Reading an antibody interface with VorD

The target is VorD, a subunit of an archaeal ketoisovalerate oxidoreductase.

Target sequence: MFILSSAVSISMAKDKKLVQSTNCNGCGICVTVCPTNTKLSKAEDFDIEAAKLAIHVTNGNAVIDYEACIACGICSKNCPVGSLTMVQI

The site consists mostly of loops, one of them rich in acidic residues, together with a short strand and a few helical positions. The binder is an antibody Fv with a heavy and a light chain.

Starting design: VH: QVQLQQSGPRLVRPSQTLSLTCAISGDSVSNTVLSWSWIRQSPSRGLEWLGRTNILFPKANKYAVSVESRITVNPDTSRNQFTLQLNSVTPEDTALYYCARRHTREDGGRYFDYWGQGTLVTVSS VL: QSALTQPASVSGSPGQSITISCTGTSSDIRNLKDLHWYQQHPDKAPKVLLYEVSKRASGVSSRFSGSKSGNTASLTISGLQAEDQADYHCQSSLKGQRYVFGGGTKLTVL

Numbering runs sequentially along each chain and follows no antibody scheme. Binder residues are marked heavy or light, and the rest belong to VorD. All structures and binding effects here are model predictions and should not be taken for experimental results. Each mutant is made from and compared with the reference, the best design so far, and its edits are kept only if it does better.

1. Q: Is the heavy V33E mutant a stronger or weaker binder than the starting design? A: Stronger, by prediction, and it becomes the reference. In CDR-H1, the valine rests against H56 and T58 of the target's strand. Glutamate lies along V57 and T58 and hydrogen bonds to the backbone of N59 and G60. Its carboxylate probably suits the backbone amides of that loop, which valine has no means of engaging.

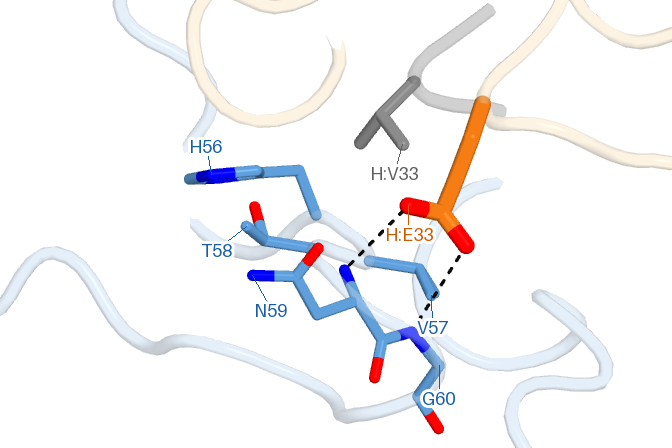
Heavy V33E beside target H56 to G60, with the old side chain gray, the new one orange and target residues blue. The close-ups each come from a single predicted structure, whose polar contacts are dashed; the discussion ignores those that don't recur across predictions.

2. Q: If we make heavy R102K, do we lose affinity? A: No, predicted affinity is kept, and the reference stands. Both side chains form a salt bridge from CDR-H3 to target E49, so the positive charge seems to matter more than its shape. A bridge between light R30 and target D47 disappears at no evident cost.

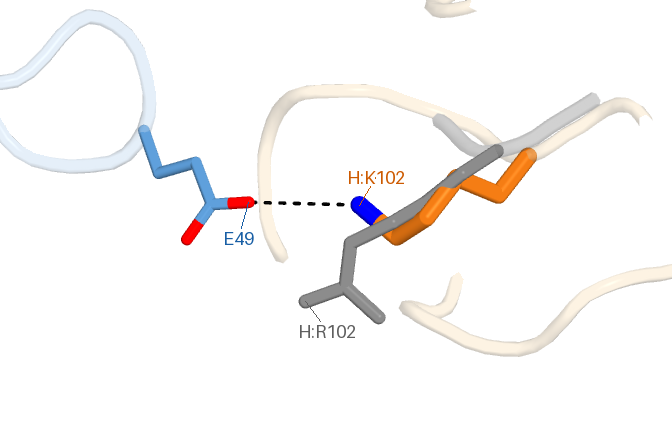
Heavy R102K beside target E49.

3. Q: How does heavy N54I with heavy F57Q look for binding? A: Poor; modelled binding deteriorates. Both edits are in CDR-H2. Isoleucine touches target I48 as asparagine does. Glutamine stays against S41 and F46 and bonds to the S41 backbone, but gives up the phenylalanine's contacts with V31 and I48. Heavy R52 and heavy R110 also lose their bonds to target E49. This mutant alone cannot divide the blame between its edits.

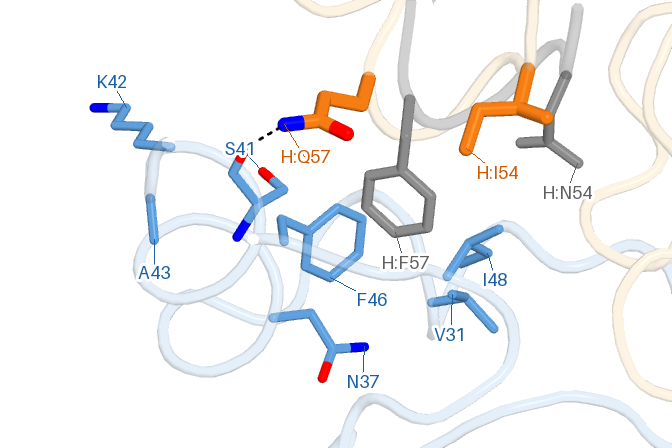
Heavy N54I and heavy F57Q with target V31, S41, F46 and I48.

4. Q: Does heavy F57Q alone give a stronger or weaker binder than the reference? A: Weaker, the model predicts. The phenylalanine ring sits among target V31, S41, F46 and I48, whereas glutamine reaches only S41. Heavy T32 and heavy L56 pick up contacts with V31 and I48 respectively, without making up the loss. A polar amide appears to be a poor substitute in this largely hydrophobic patch.

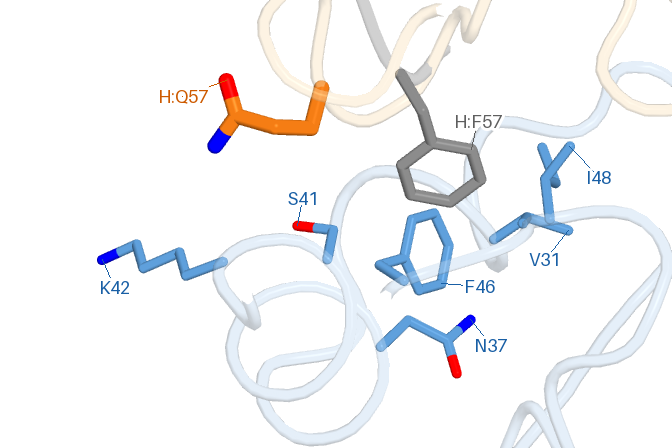
Heavy F57Q with target V31, S41, F46 and I48.

5. Q: If we make heavy E33I, do we lose affinity? A: Yes, computed affinity falls. Isoleucine leans on target H56 and T58 much as the starting valine does, and the hydrogen bonds to N59 and G60 vanish. Heavy R105 also loses its bond to the target's I48 backbone. This suggests that glutamate's advantage lies in its polar tip, which extra hydrocarbon cannot replace.

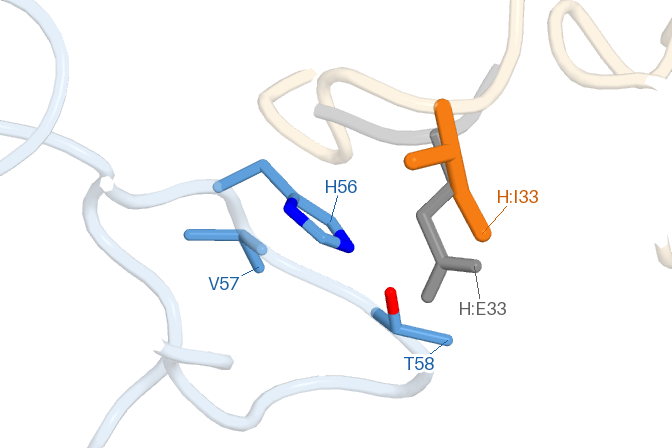
Heavy E33I near target H56, V57 and T58, with the old binder laid onto the new pose.

6. Q: How does heavy D107T look for binding? A: Unremarkable, with predicted binding about unchanged. The aspartate in CDR-H3 has no lasting contact with the target, while threonine settles against T58. An added contact need not improve a design, and this edit is left behind.

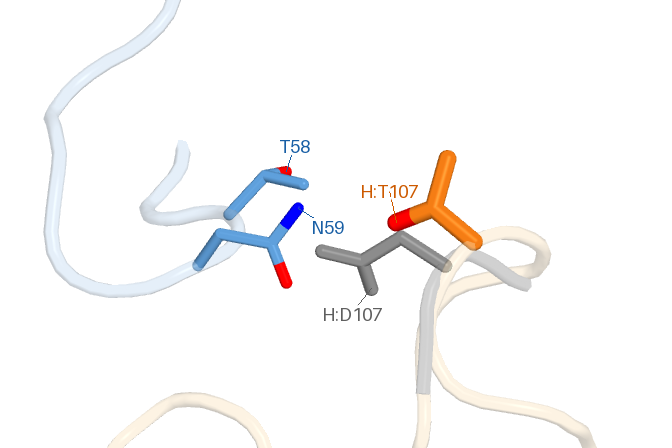
Heavy D107T near target T58 and N59.

7. Q: Is the heavy N54S mutant a stronger or weaker binder than the reference? A: Neither, it is predicted to be about on par. Asparagine rests on target I48, which the shorter serine only grazes. That contact apparently contributes little.

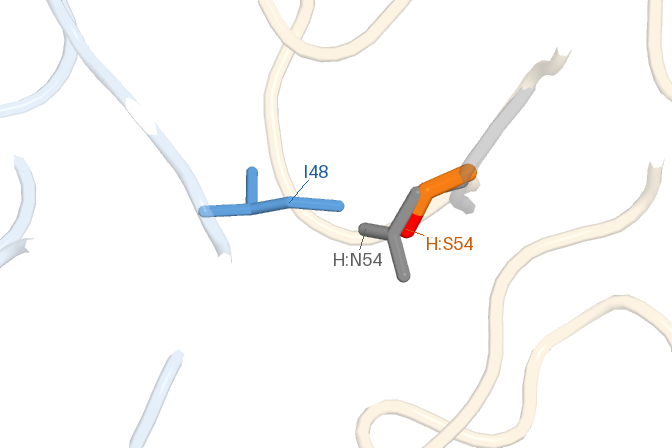
Heavy N54S beside target I48.

8. Q: If we make heavy F57K, do we lose affinity? A: Yes, predicted affinity falls steeply. Of the ring's partners, lysine keeps only target S41. The salt bridges from heavy R52 to target E49 and from light R30 to target D47 go too. Lysine fares worse than glutamine, plausibly because a charge is still harder to accommodate beside hydrophobic V31, F46 and I48, even with acidic residues nearby.

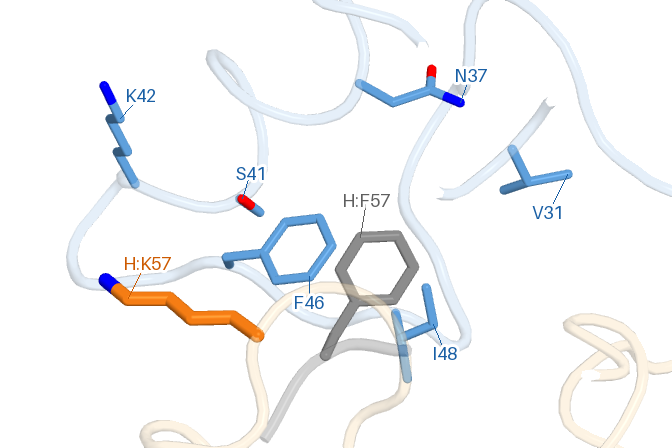
Heavy F57K with target V31, S41, F46 and I48.

9. Q: How does heavy T104V look for binding? A: Unremarkable; modelled binding stays level. Threonine in CDR-H3 only brushes target E49, and the similarly shaped but nonpolar valine sits against both I48 and E49. Light R30 meanwhile loses its bridge to target D47. These shifts may cancel out, or each may be minor.

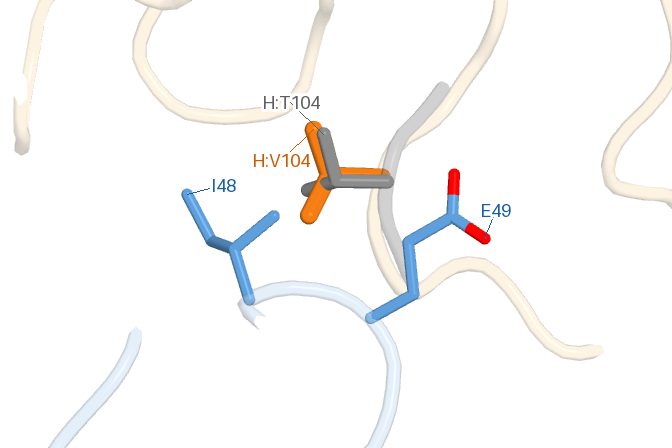
Heavy T104V beside target I48 and E49.

10. Q: Is the heavy R110E mutant a stronger or weaker binder than the reference? A: Far weaker, by prediction. The arginine in CDR-H3 hydrogen bonds to the backbone of target E49. The mutant cannot be placed reliably on the target, so its contacts are unknown. A likely explanation is that glutamate cannot donate that bond and brings negative charge to an already acidic loop.

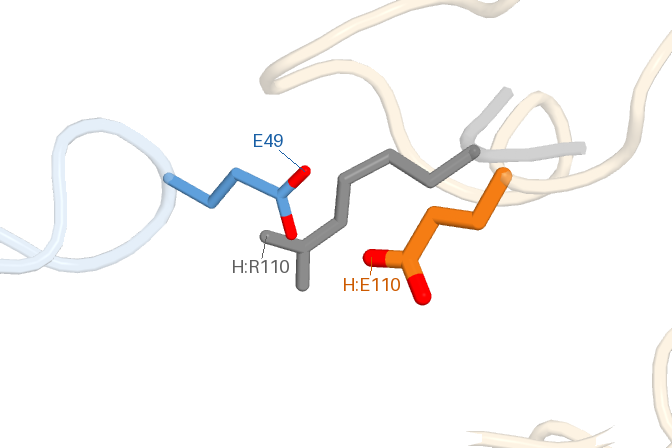
Heavy R110E with target E49.

11. Q: If we make heavy R105T, do we lose affinity? A: Yes, computed affinity drops sharply. This CDR-H3 arginine bonds to the backbone of target I48 and A51 while lying against L53 and H56. With threonine, the model finds no trustworthy arrangement of the complex. Such a short side chain presumably cannot span those partners, and it also lacks the positive charge.

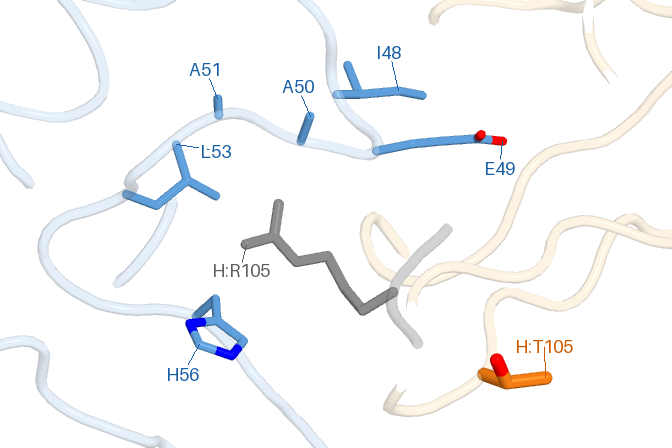
Heavy R105T near target I48, A51, L53 and H56, with the mutant laid onto the reference pose.

12. Q: How does heavy E33R look for binding? A: Very poor; predicted binding deteriorates greatly. Glutamate bonds to the backbone of target N59 and G60, but the mutant's placement is too uncertain to say what arginine does. As a longer, positively charged hydrogen bond donor, it is probably mismatched to a spot that suits an acceptor.

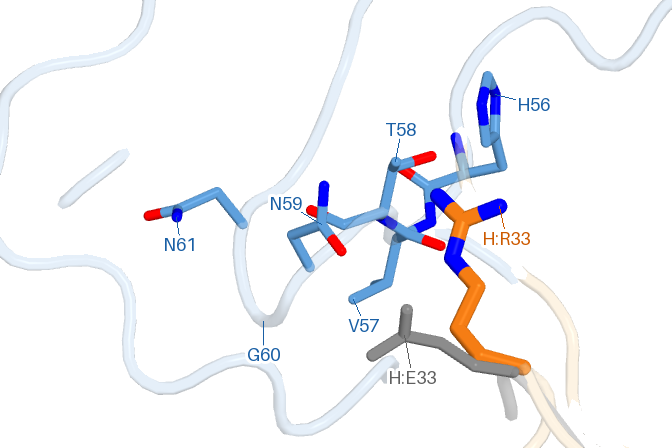
Heavy E33R near target H56 to N61, with the mutant laid onto the reference pose.

13. Q: Is the heavy E33Y mutant a stronger or weaker binder than the reference? A: Weaker, in the model. Tyrosine finds different partners, lying against target L53 and H56 and bonding to the A51 backbone, while heavy T32 gains bonds to target V57. The bonds to N59 and G60 are lost, as is the one from heavy R105 to target I48. The ring may be intruding on the surface that this arginine uses.

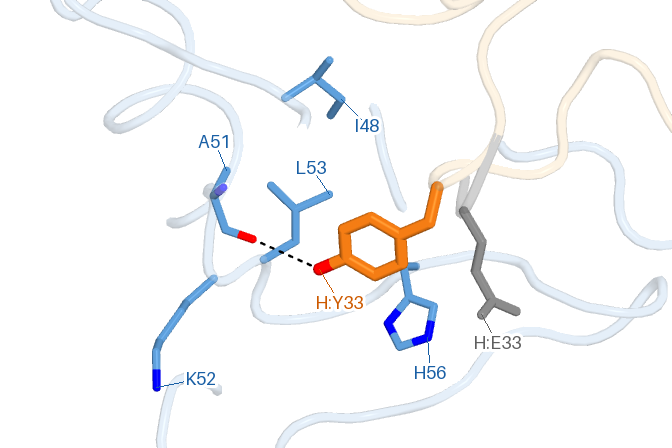
Heavy E33Y near target A51, L53 and H56, with the old binder laid onto the new pose.

14. Q: If we make heavy T32V, do we lose affinity? A: No, we are predicted to gain it, and this mutant becomes the reference, with heavy E33 retained. Threonine in CDR-H1 touches target G28, whereas valine nestles against C27, G28 and V57. Exchanging a hydroxyl for a methyl seems to suit this nonpolar surface. Heavy D107 also gains a hydrogen bond to target T58.

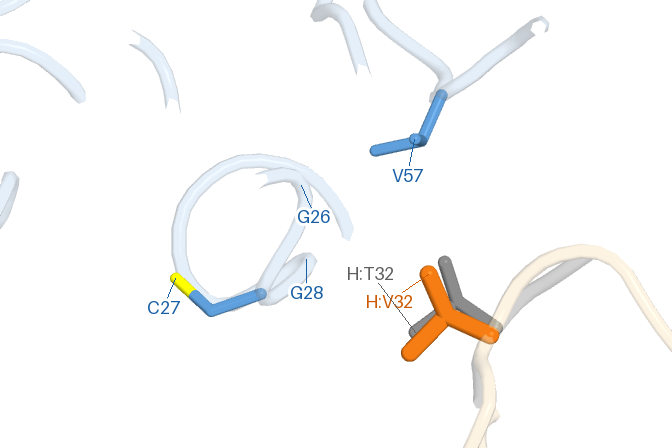
Heavy T32V with target G26, C27, G28 and V57.

15. Q: How does heavy K59H with light Q97G look for binding? A: Very promising: modelled binding improves greatly, and both edits enter the reference. In CDR-H2, lysine hardly reaches target S41, while histidine rests on it and forms a hydrogen bond. In CDR-L3, glycine gives up the glutamine's bond to the F46 backbone and most of its contact with D47. Heavy K62, in the framework, now bonds to the backbone of target E44 and F46, although some contacts go, including the bridge from heavy R52 to target E49. Histidine may supply an anchor and glycine may make room, but neither edit is tested alone, so the credit belongs to the pair.

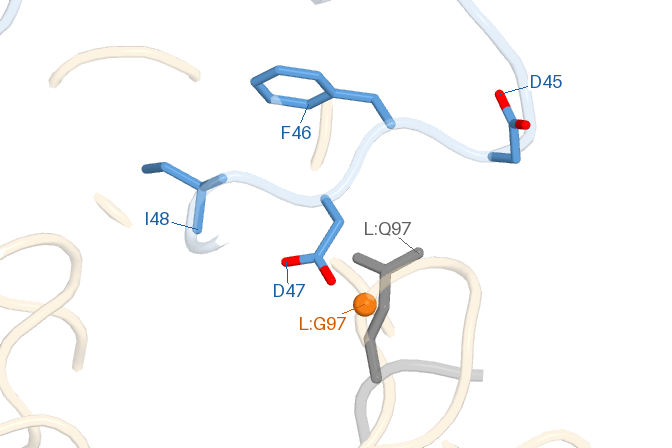
Light Q97G beside target D45, F46, D47 and I48.

16. Q: Is the heavy N54A mutant a stronger or weaker binder than the reference? A: Neither, the two are computed to be about equal. Alanine retains only a glancing contact with target I48, and heavy L56 slips away from target T32. As with serine, shortening the asparagine seems to cost little.

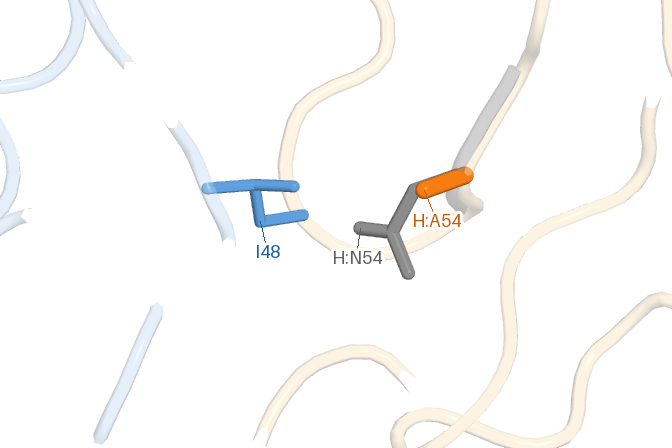
Heavy N54A beside target I48.

17. Q: If we combine heavy N54A with heavy T104I, do we lose affinity? A: No, predicted affinity holds, and the reference is unchanged. Alanine again just skims target I48, which isoleucine contacts as threonine does. New contacts elsewhere, including heavy F57 against target L53 and a bond from heavy R105 to the target's E49 backbone, bring no clear benefit.

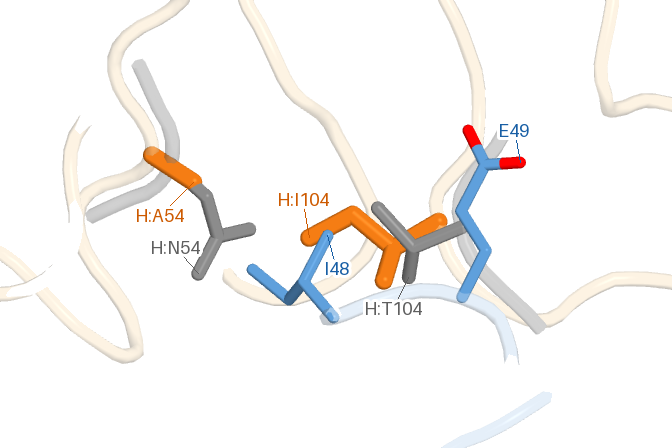
Heavy N54A and heavy T104I with target I48 and E49.

18. Q: How does heavy F57G with heavy T104I look for binding? A: Poor; binding is expected to deteriorate. Glycine makes no stable contact where the ring meets target V31, S41, F46 and I48, and neighboring heavy L56 leaves target G28 and T32 for F46. Isoleucine touches I48 and E49. The missing ring is the likelier cause, since heavy T104I is tolerated in mutant 17, though the glycine is never tested alone.

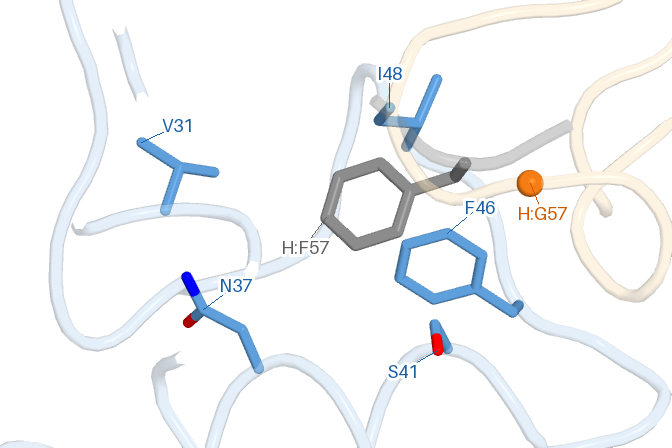
Heavy F57G with target V31, S41, F46 and I48.

The best design overall is mutant 15, which carries heavy T32V, heavy V33E, heavy K59H and light Q97G. It is predicted to bind far better than the starting design, and its interface is modelled with confidence.

Final design: VH: QVQLQQSGPRLVRPSQTLSLTCAISGDSVSNVELSWSWIRQSPSRGLEWLGRTNILFPHANKYAVSVESRITVNPDTSRNQFTLQLNSVTPEDTALYYCARRHTREDGGRYFDYWGQGTLVTVSS VL: QSALTQPASVSGSPGQSITISCTGTSSDIRNLKDLHWYQQHPDKAPKVLLYEVSKRASGVSSRFSGSKSGNTASLTISGLQAEDQADYHCQSSLKGGRYVFGGGTKLTVL

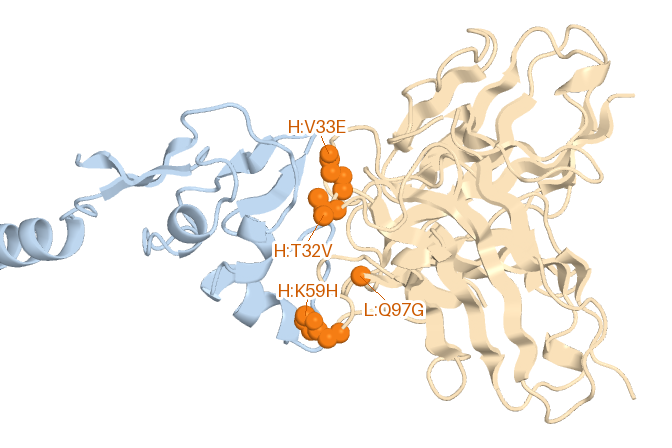
The whole final complex, with the target pale blue, the binder pale orange and side chains that differ from the start as orange spheres.

Against VorD, the predictions favor hydrophobic contact combined with hydrogen bonds to the target's loop backbones. They prefer phenylalanine at heavy 57 for the patch formed by target V31, F46 and I48, and a small nonpolar valine at heavy 32 against target C27, G28 and V57. At heavy 33 they favor glutamate, which reaches the backbone of target N59 and G60. Histidine at heavy 59 and glycine at light 97 are favored as a pair.

Around the target's acidic loop, the predictions favor long, basic side chains: arginines at heavy 105 and heavy 110 to engage the backbone, and either arginine or lysine at heavy 102 to pair with target E49. Heavy K62, light R30 and light Y99 also meet this loop in the final model, though no edit tests them. Heavy 54 tolerates smaller residues, heavy 104 nonpolar branched ones and heavy 107 threonine, all without predicted gain. The predictions argue against replacing the ring at heavy 57 with a polar, charged or absent side chain, putting a hydrophobic, aromatic or positive residue at heavy 33, shortening heavy 105 to threonine, or reversing the charge at heavy 110.